# A nanobody against a Bacteroidota DinB family protein

The binder covers a surface of this DinB family protein made of helices, strands and loops, where aromatic side chains lie among charged and polar ones. The structures and binding outcomes described here are all predictions, with no experimental affinity data behind them.

Target sequence: MNNLLKFQYQLVKESRAVVLRYLELQVQDDLLKGVDTFNGKSIAFMMVHVANTYIAWVGNFALAMQRPYYTESEFTMVAQLRTIFKDVDLIMEQFITGFATDTMRAVKGYKWADQYIETDAYSIFTHVLTHEFHHKGQIMTMGRLLGHTPPDTDVMRF

Starting nanobody: QVQLQESGGGLVQAGGSLRLSCAASGRTSSLFIMGWFRQAPGKEREFVTAIERPFGDTNYADSVKGRFTISRDNAKNTAYLQMNSLKPEDTAVYYCAGLSNFMARALEEFAYWGQGTQVTVSS

The two are predicted to dock like this:
């Protein structure tokens, strides 16, 4: 189980590396440009939101790390986004290691102060990975709407 | 740090409406969630509603769903609670809350609280 989660996260990181290179080399300053069909949100905003979702579910909920969230407006360059996703990678490494032998072990916590939640590591892992890919699709669409034809960012790229 | 200040409480007859405001000051960018809790005499504090910063997603306690509406004005760093069709059971001290971490075991370390505003609904 640990090796499978580690392998799957590595595939996600490889796809994200393609996204980050596209943002750095093609999107550039448009990284910060609001897109009307996305309520004026920028690509940078969406990237920070993805990182914050990892921090929330994995860092704070599963691992009880009590980490603050990144503030979207403070991230204006791809180099900064690379740094926050290195932080996310460290959190994910601890998470995968901490649940190495029992991914179905109950994980308990609170979402809205009074909203008790019980779930498991596999469900949390699946949620954050699929959430990233949900927003990756939006980010690629935003880049296209801004005039930057996106590359193939699928896990399987040929 | 963040400071939260409520306003708009008061006395209203059953079936009436009130609008509460919660003005945030200080490092307001750290507030991922703004929301409202309430506490009636002799009862535990209970969740009423919250709104998330990224996309404005809202959540409501079943007891207020359809009657209360939360919104926020990011330019003013202010959350609003429109309370319609008020019932005597809505009588409580209403607390504005801000959370820098919406998924934590020990939410007090991430929560900021206002001083509370009394809402009294007479029959």

Numbering is sequential along each chain rather than following an antibody scheme, and every edit is to the binder. Initially, binder I33, F47, A50, E52 and N59 gather around target W112, while CDR2's F55 lies against target F45, M46 and H49. In CDR3, M103 contacts target A56, W57, F61 and K111.

## 1. F102G

F102G in CDR3 ranks level with the starting design, which remains the running best. The phenylalanine rests against target A56, Y69 and K111; glycine gives that up and forms a backbone hydrogen bond to Y69. The ring seems dispensable.

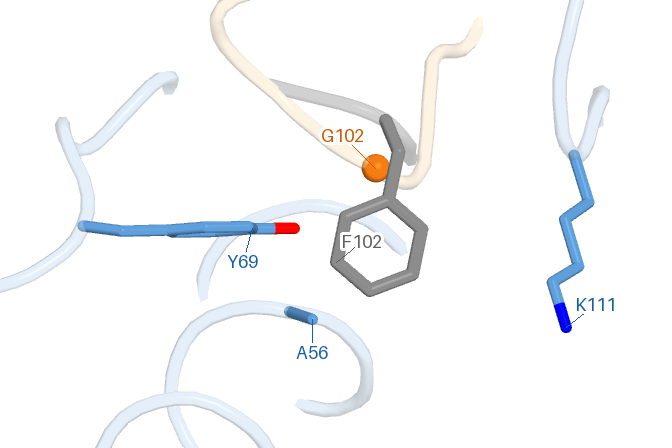
F102G beside target A56, Y69 and K111, with the old side chain in gray, the new in orange and the target's residues in blue. Only one of the repeated predictions is pictured each time, with dashes for its possible hydrogen bonds; the description keeps to bonds found in a majority of the models.

## 2. N59L, A106L, E109T

N59L, A106L and E109T together score below the running best and are dropped. CDR2's N59 lies against target W112, CDR3's E109 hydrogen-bonds to target Q66, and A106 has no lasting contact. The variant cannot be placed reliably, leaving the cause open.

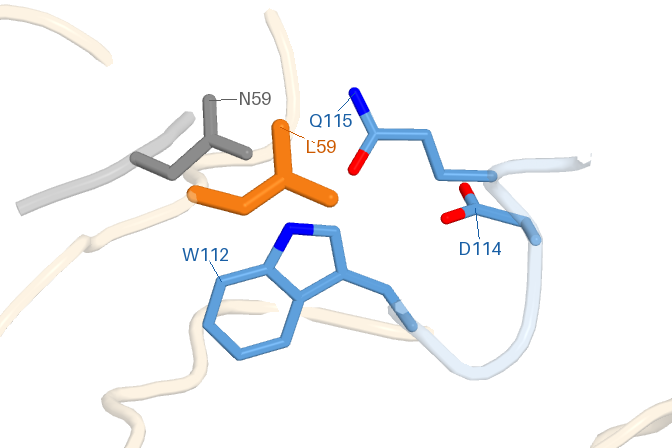
N59L near target W112, D114 and Q115.

## 3. L107R

L107R in CDR3 is predicted to boost binding and becomes the running best. Leucine contacts target Y110 and A113; arginine keeps only Y110. Binder F37 also leaves A113, but L99 gains W112 and A113, and F102 forms a backbone hydrogen bond with W112. The benefit may come from the loop settling differently.

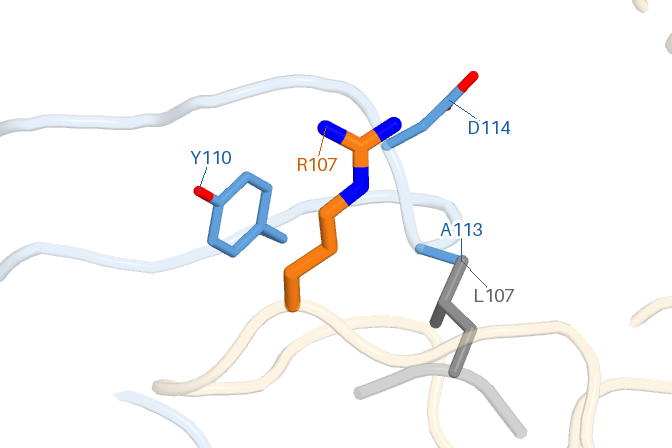
L107R with target Y110, A113 and D114, the old binder overlaid on the new pose.

## 4. I33N, N101S, A104S

Combining I33N, N101S and A104S ranks far worse and is discarded. Beforehand, CDR1's I33 touches target W112, while in CDR3 N101 hydrogen-bonds to target N60 and Y69, and A104 pairs backbones with Y110. No dependable pose emerges. Lost hydrophobic packing or shortened polar reach could contribute, but neither is isolated.

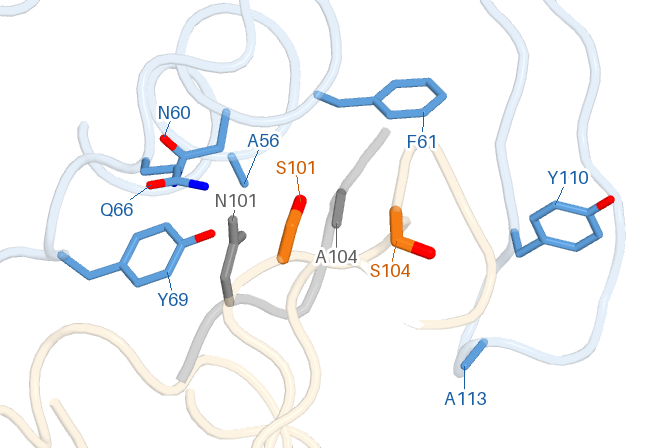
N101S and A104S near target N60, Y69 and Y110.

## 5. F110L

F110L in CDR3 scores far below the running best and is not kept. F110 has no persistent target contact at this stage, so contacts do not explain why the variant's pose becomes uncertain. The ring may support the loop's shape.

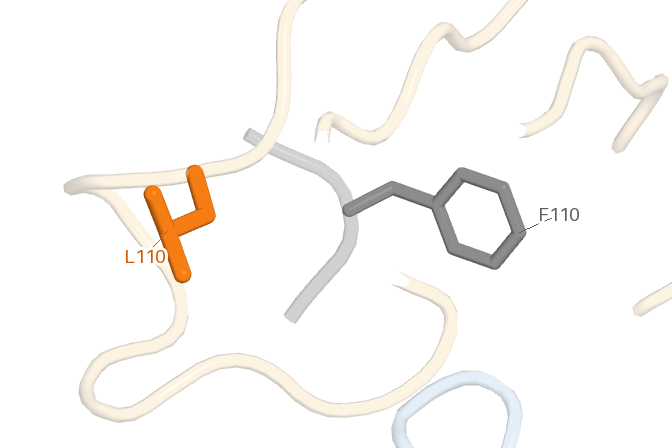
F110L overlaid on the earlier design's pose, with no target residue close enough to draw.

## 6. R53K, S100P, F102S

With R53K, S100P and F102S, the prediction is about unchanged, and the running best stands. Lysine in CDR2 loses the salt bridge to target E72, and position 100 still only grazes target Y69. S102 trades ring packing for hydrogen bonds to Y69, while binder N101 loses its own bond there. Gains and losses may cancel.

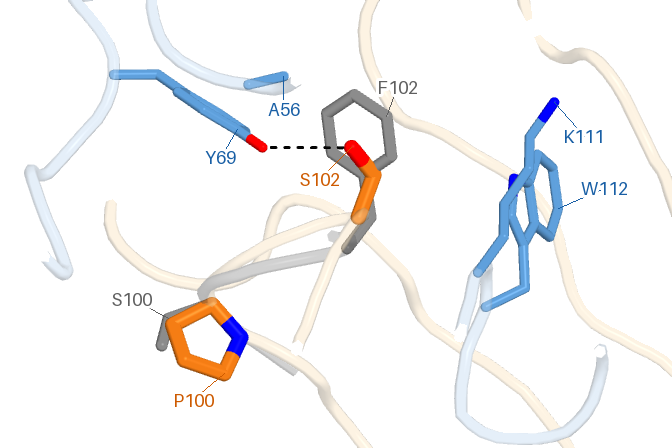
F102S and S100P near target A56, Y69, K111 and W112.

## 7. P54S, D57S, E108Y

P54S, D57S and E108Y come out ahead in the prediction, and all are carried forward. In CDR2, S54 keeps proline's contacts with target K41 and F45 and adds a hydrogen bond to E72; position 57 remains peripheral. In CDR3, E108 only brushes target A113, whereas Y108 lies against it, pairs with its backbone and hydrogen-bonds to target D114. Binder R107 gains a salt bridge to D114, and F47 gains packing there. Removing acidic groups near that aspartate plausibly helps, though the edits share the credit.

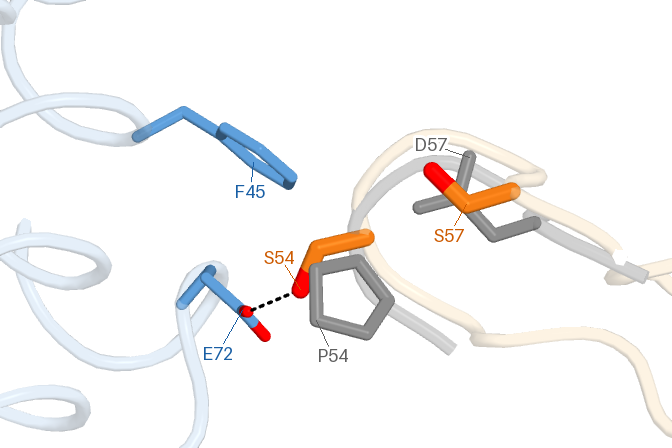
P54S and D57S with target F45 and E72.

## 8. I33F, E52A, A106E

The variant with I33F, E52A and A106E ranks worse and is set aside. F33 still meets target W112, but alanine at CDR2 position 52 loses that contact, and position 106 stays at the fringe of target Y110. Binder L99 also leaves target A113. New contacts elsewhere apparently fail to compensate.

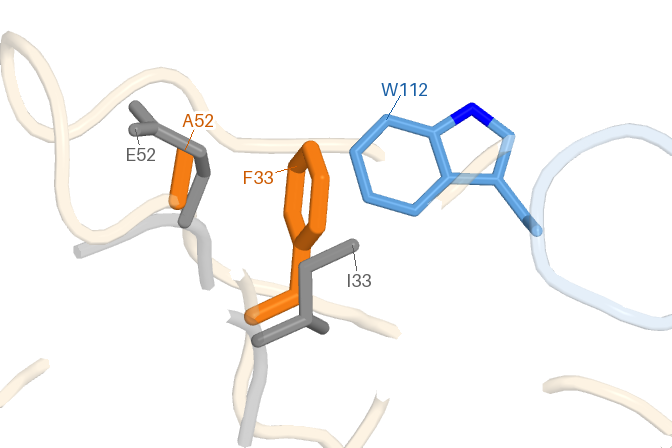
I33F and E52A beside target W112.

## 9. M103F

M103F in CDR3 scores on a par with the running best and is not adopted. Phenylalanine retains methionine's contacts with target A56, W57, F61 and K111 and adds I117, while binder E109 loses its bond to Q66. This largely hydrophobic site seems to accept either side chain.

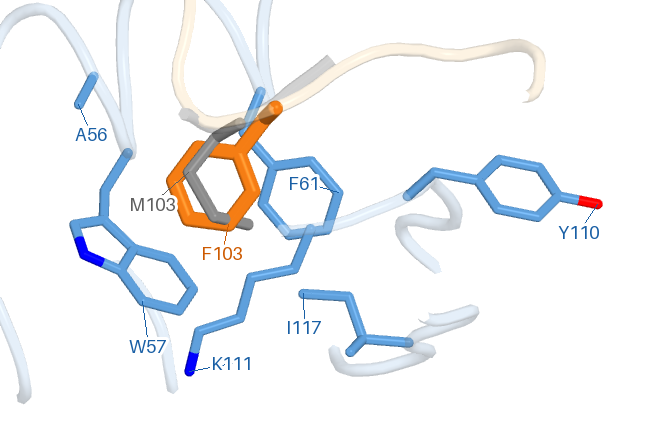
M103F among target A56, W57, F61, K111 and I117.

## 10. R107K

R107K is predicted to diminish binding, so arginine stays. Lysine touches target Y110 and D114 but lacks the salt bridge, and binder Y108 loses its packing against A113. Charge alone appears insufficient; arginine's longer reach and broad guanidinium group probably fit better.

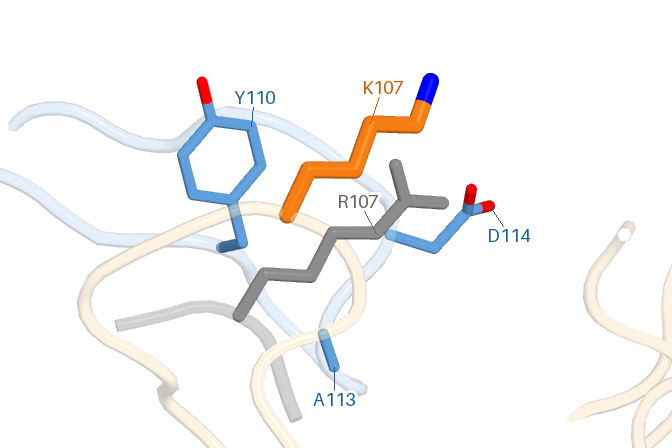
R107K with target Y110, A113 and D114.

## 11. F32A, R53W, A104V

Together, F32A, R53W and A104V come out behind in the prediction and are dropped. CDR1's A32 still touches target Y69, and V104 keeps the backbone bond to Y110. W53 loses the E72 salt bridge, and binder N101 and E109 lose hydrogen bonds to target Y69 and Q66. These polar losses may add up.

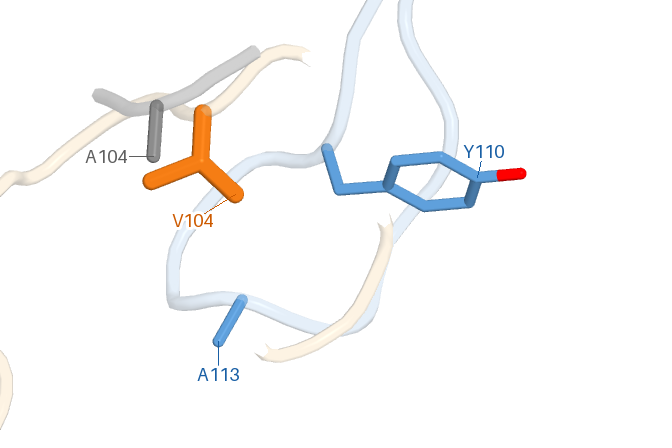
A104V beside target Y110 and A113.

## 12. F55D, N101D, Y108T

F55D, N101D and Y108T rank far worse, and none is retained. The original residues engage target F45, M46 and H49; N60 and Y69; and A113 and D114, respectively. The variant has no trustworthy pose. Aspartate likely suits F55's mostly nonpolar patch poorly, but all of these sites change at once.

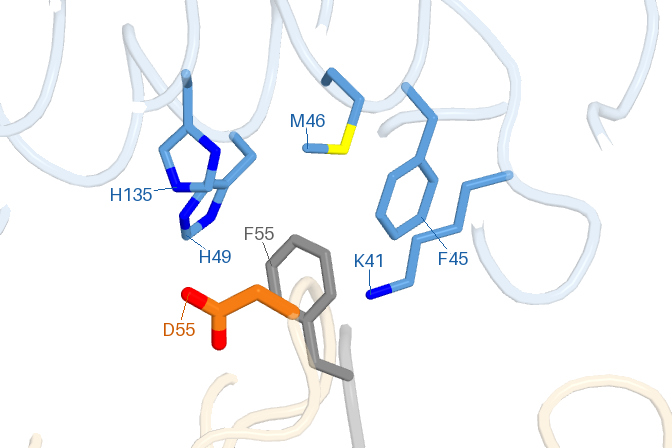
F55D near target K41, F45, M46, H49 and H135.

## 13. I33L, R53K, A106S

I33L with R53K and A106S scores below the running best, which stays. Leucine maintains contact with target W112, lysine loses the E72 salt bridge, and S106 remains marginal. Binder Y108 also loses its backbone bond to target A113. Since variant 6 tolerates R53K, that edit alone is a doubtful explanation.

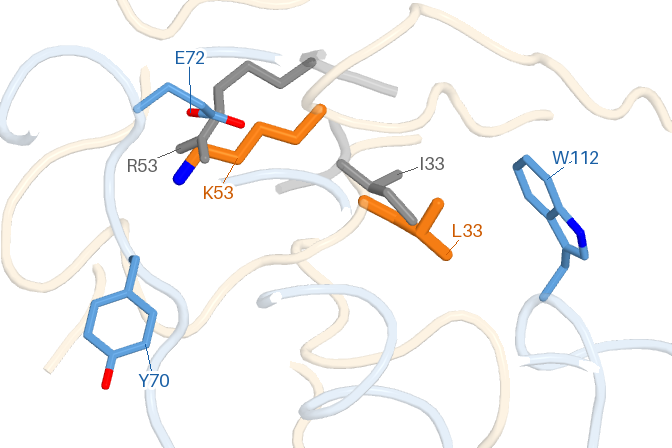
I33L and R53K with target Y70, E72 and W112.

## 14. S100R, M103F, A106E

S100R, M103F and A106E, all in CDR3, are predicted to boost binding and form the new running best. F103 holds methionine's contacts, R100 skims target Q66 and Y69, and E106 skims Y110. Binder F102 gains packing against target K111 and W112, and R107 against D114, while N101 loses its Y69 bond. The same gains accompany M103F alone without improvement, so contacts leave this result unexplained.

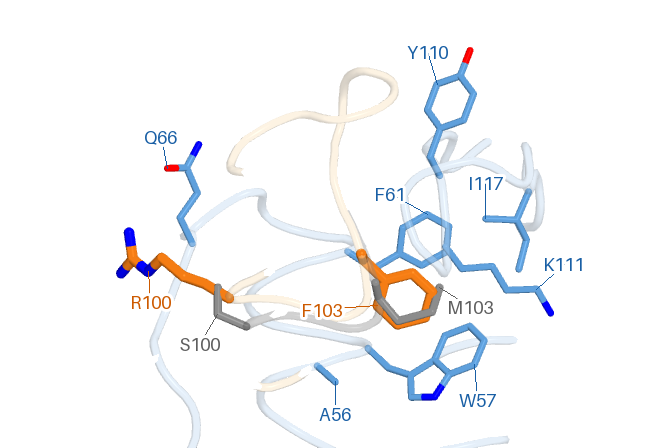
M103F and S100R near target A56, W57, F61, Q66 and K111.

## 15. I33F

On its own, I33F ranks far worse and is rejected. Both side chains reach target W112, but with phenylalanine, binder E52 loses W112 and R105 loses target A64. The larger ring may crowd the residues around the tryptophan.

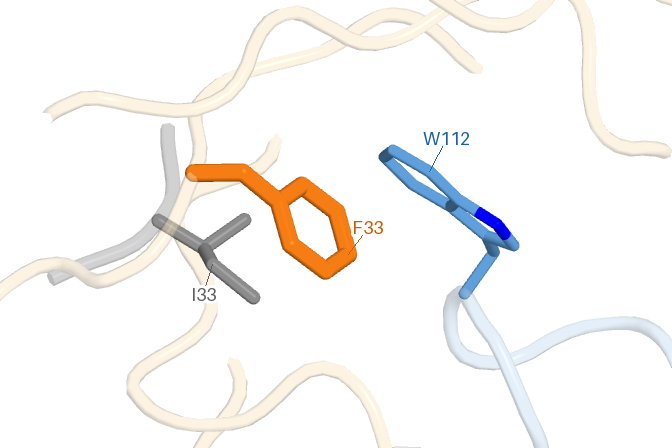
I33F beside target W112.

## 16. E52A

E52A alone is predicted to diminish binding, so glutamate stays. Its contact with target W112 fades to a graze, and binder S54 loses its backbone bond to target K41. The longer side chain probably both covers the tryptophan and steadies CDR2.

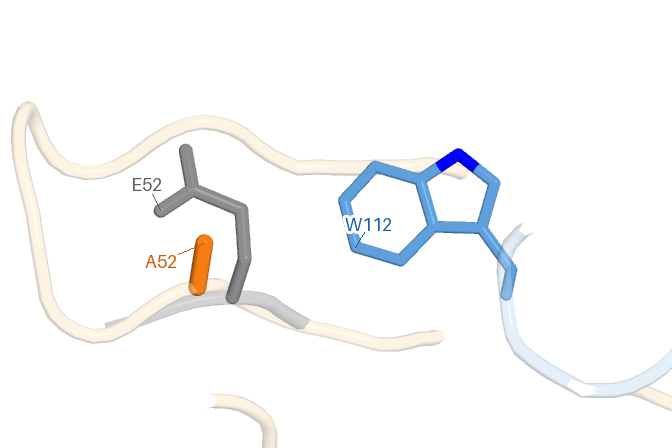
E52A beside target W112.

## 17. I33F, R53W, F55W

The combination of I33F, R53W and F55W comes out behind in the prediction and is dropped. F33 still meets target W112, W53 loses arginine's by now faint contacts, and W55 adds target H135 to phenylalanine's partners. Binder S54, F102 and R105 lose contacts with target K41, Y69 and A64, respectively. I33F could account for the decline, so tryptophan at 55 remains unjudged.

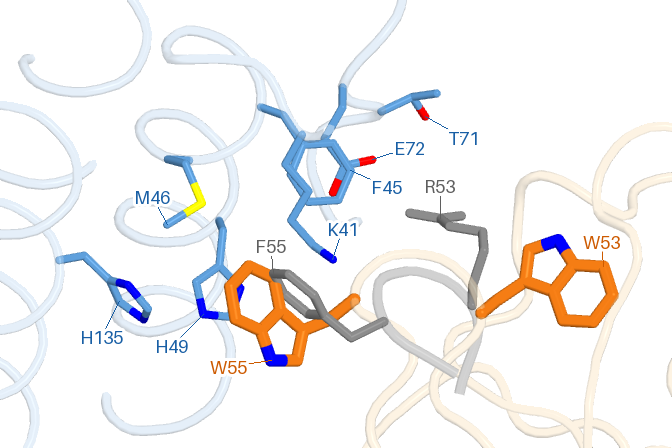
F55W and R53W near target F45, M46, H49, E72 and H135.

## 18. F32A, I33F, E52A

F32A, I33F and E52A score far below the running best and are discarded. Position 32 still touches target Y69, and 33 and 52 still touch W112. However, binder R105 leaves target A64, and R107 loses its D114 salt bridge. The result fits the separate penalties for I33F and E52A.

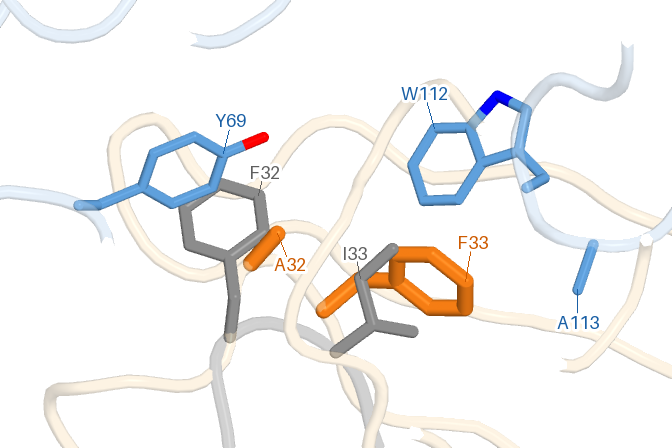
I33F and F32A near target Y69, W112 and A113.

## What this target wants from a binder

Variant 14 is the best overall, carrying P54S, D57S, S100R, M103F, A106E, L107R and E108Y. It ranks far better than the start, with a moderately confident predicted interface.

Final sequence: QVQLQESGGGLVQAGGSLRLSCAASGRTSSLFIMGWFRQAPGKEREFVTAIERSFGSTNYADSVKGRFTISRDNAKNTAYLQMNSLKPEDTAVYYCAGLRNFFARERYEFAYWGQGTQVTVSS

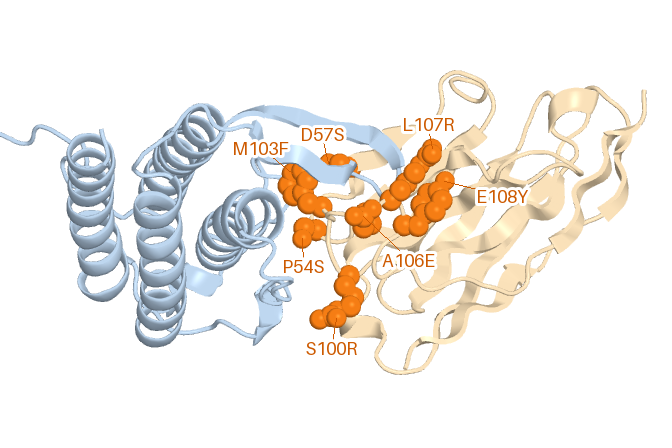
The final complex, with the target pale blue, the binder pale orange and side chains that differ from the start as orange spheres.

The predictions favor a close fit around target W112, with isoleucine at binder 33 and glutamate at 52, alongside A50, N59 and L99. At target Y110, A113 and D114, they favor arginine at 107, accompanied by Y108 and backbone hydrogen bonds from CDR3.

The target's helices take hydrophobic side chains: binder F55 against F45, M46 and H49, and methionine or phenylalanine at 103 against W57 and F61. Binder S54 and N101 supply hydrogen bonds to target E72 and N60, although support for these residues and for F55 and Y108 comes only from contacts and combined edits. Binder position 102 tolerates small residues.

The predictions argue against phenylalanine at binder 33, alanine at 52, lysine at 107 and leucine at 110, where the native ring matters even when it makes no steady contact with the target.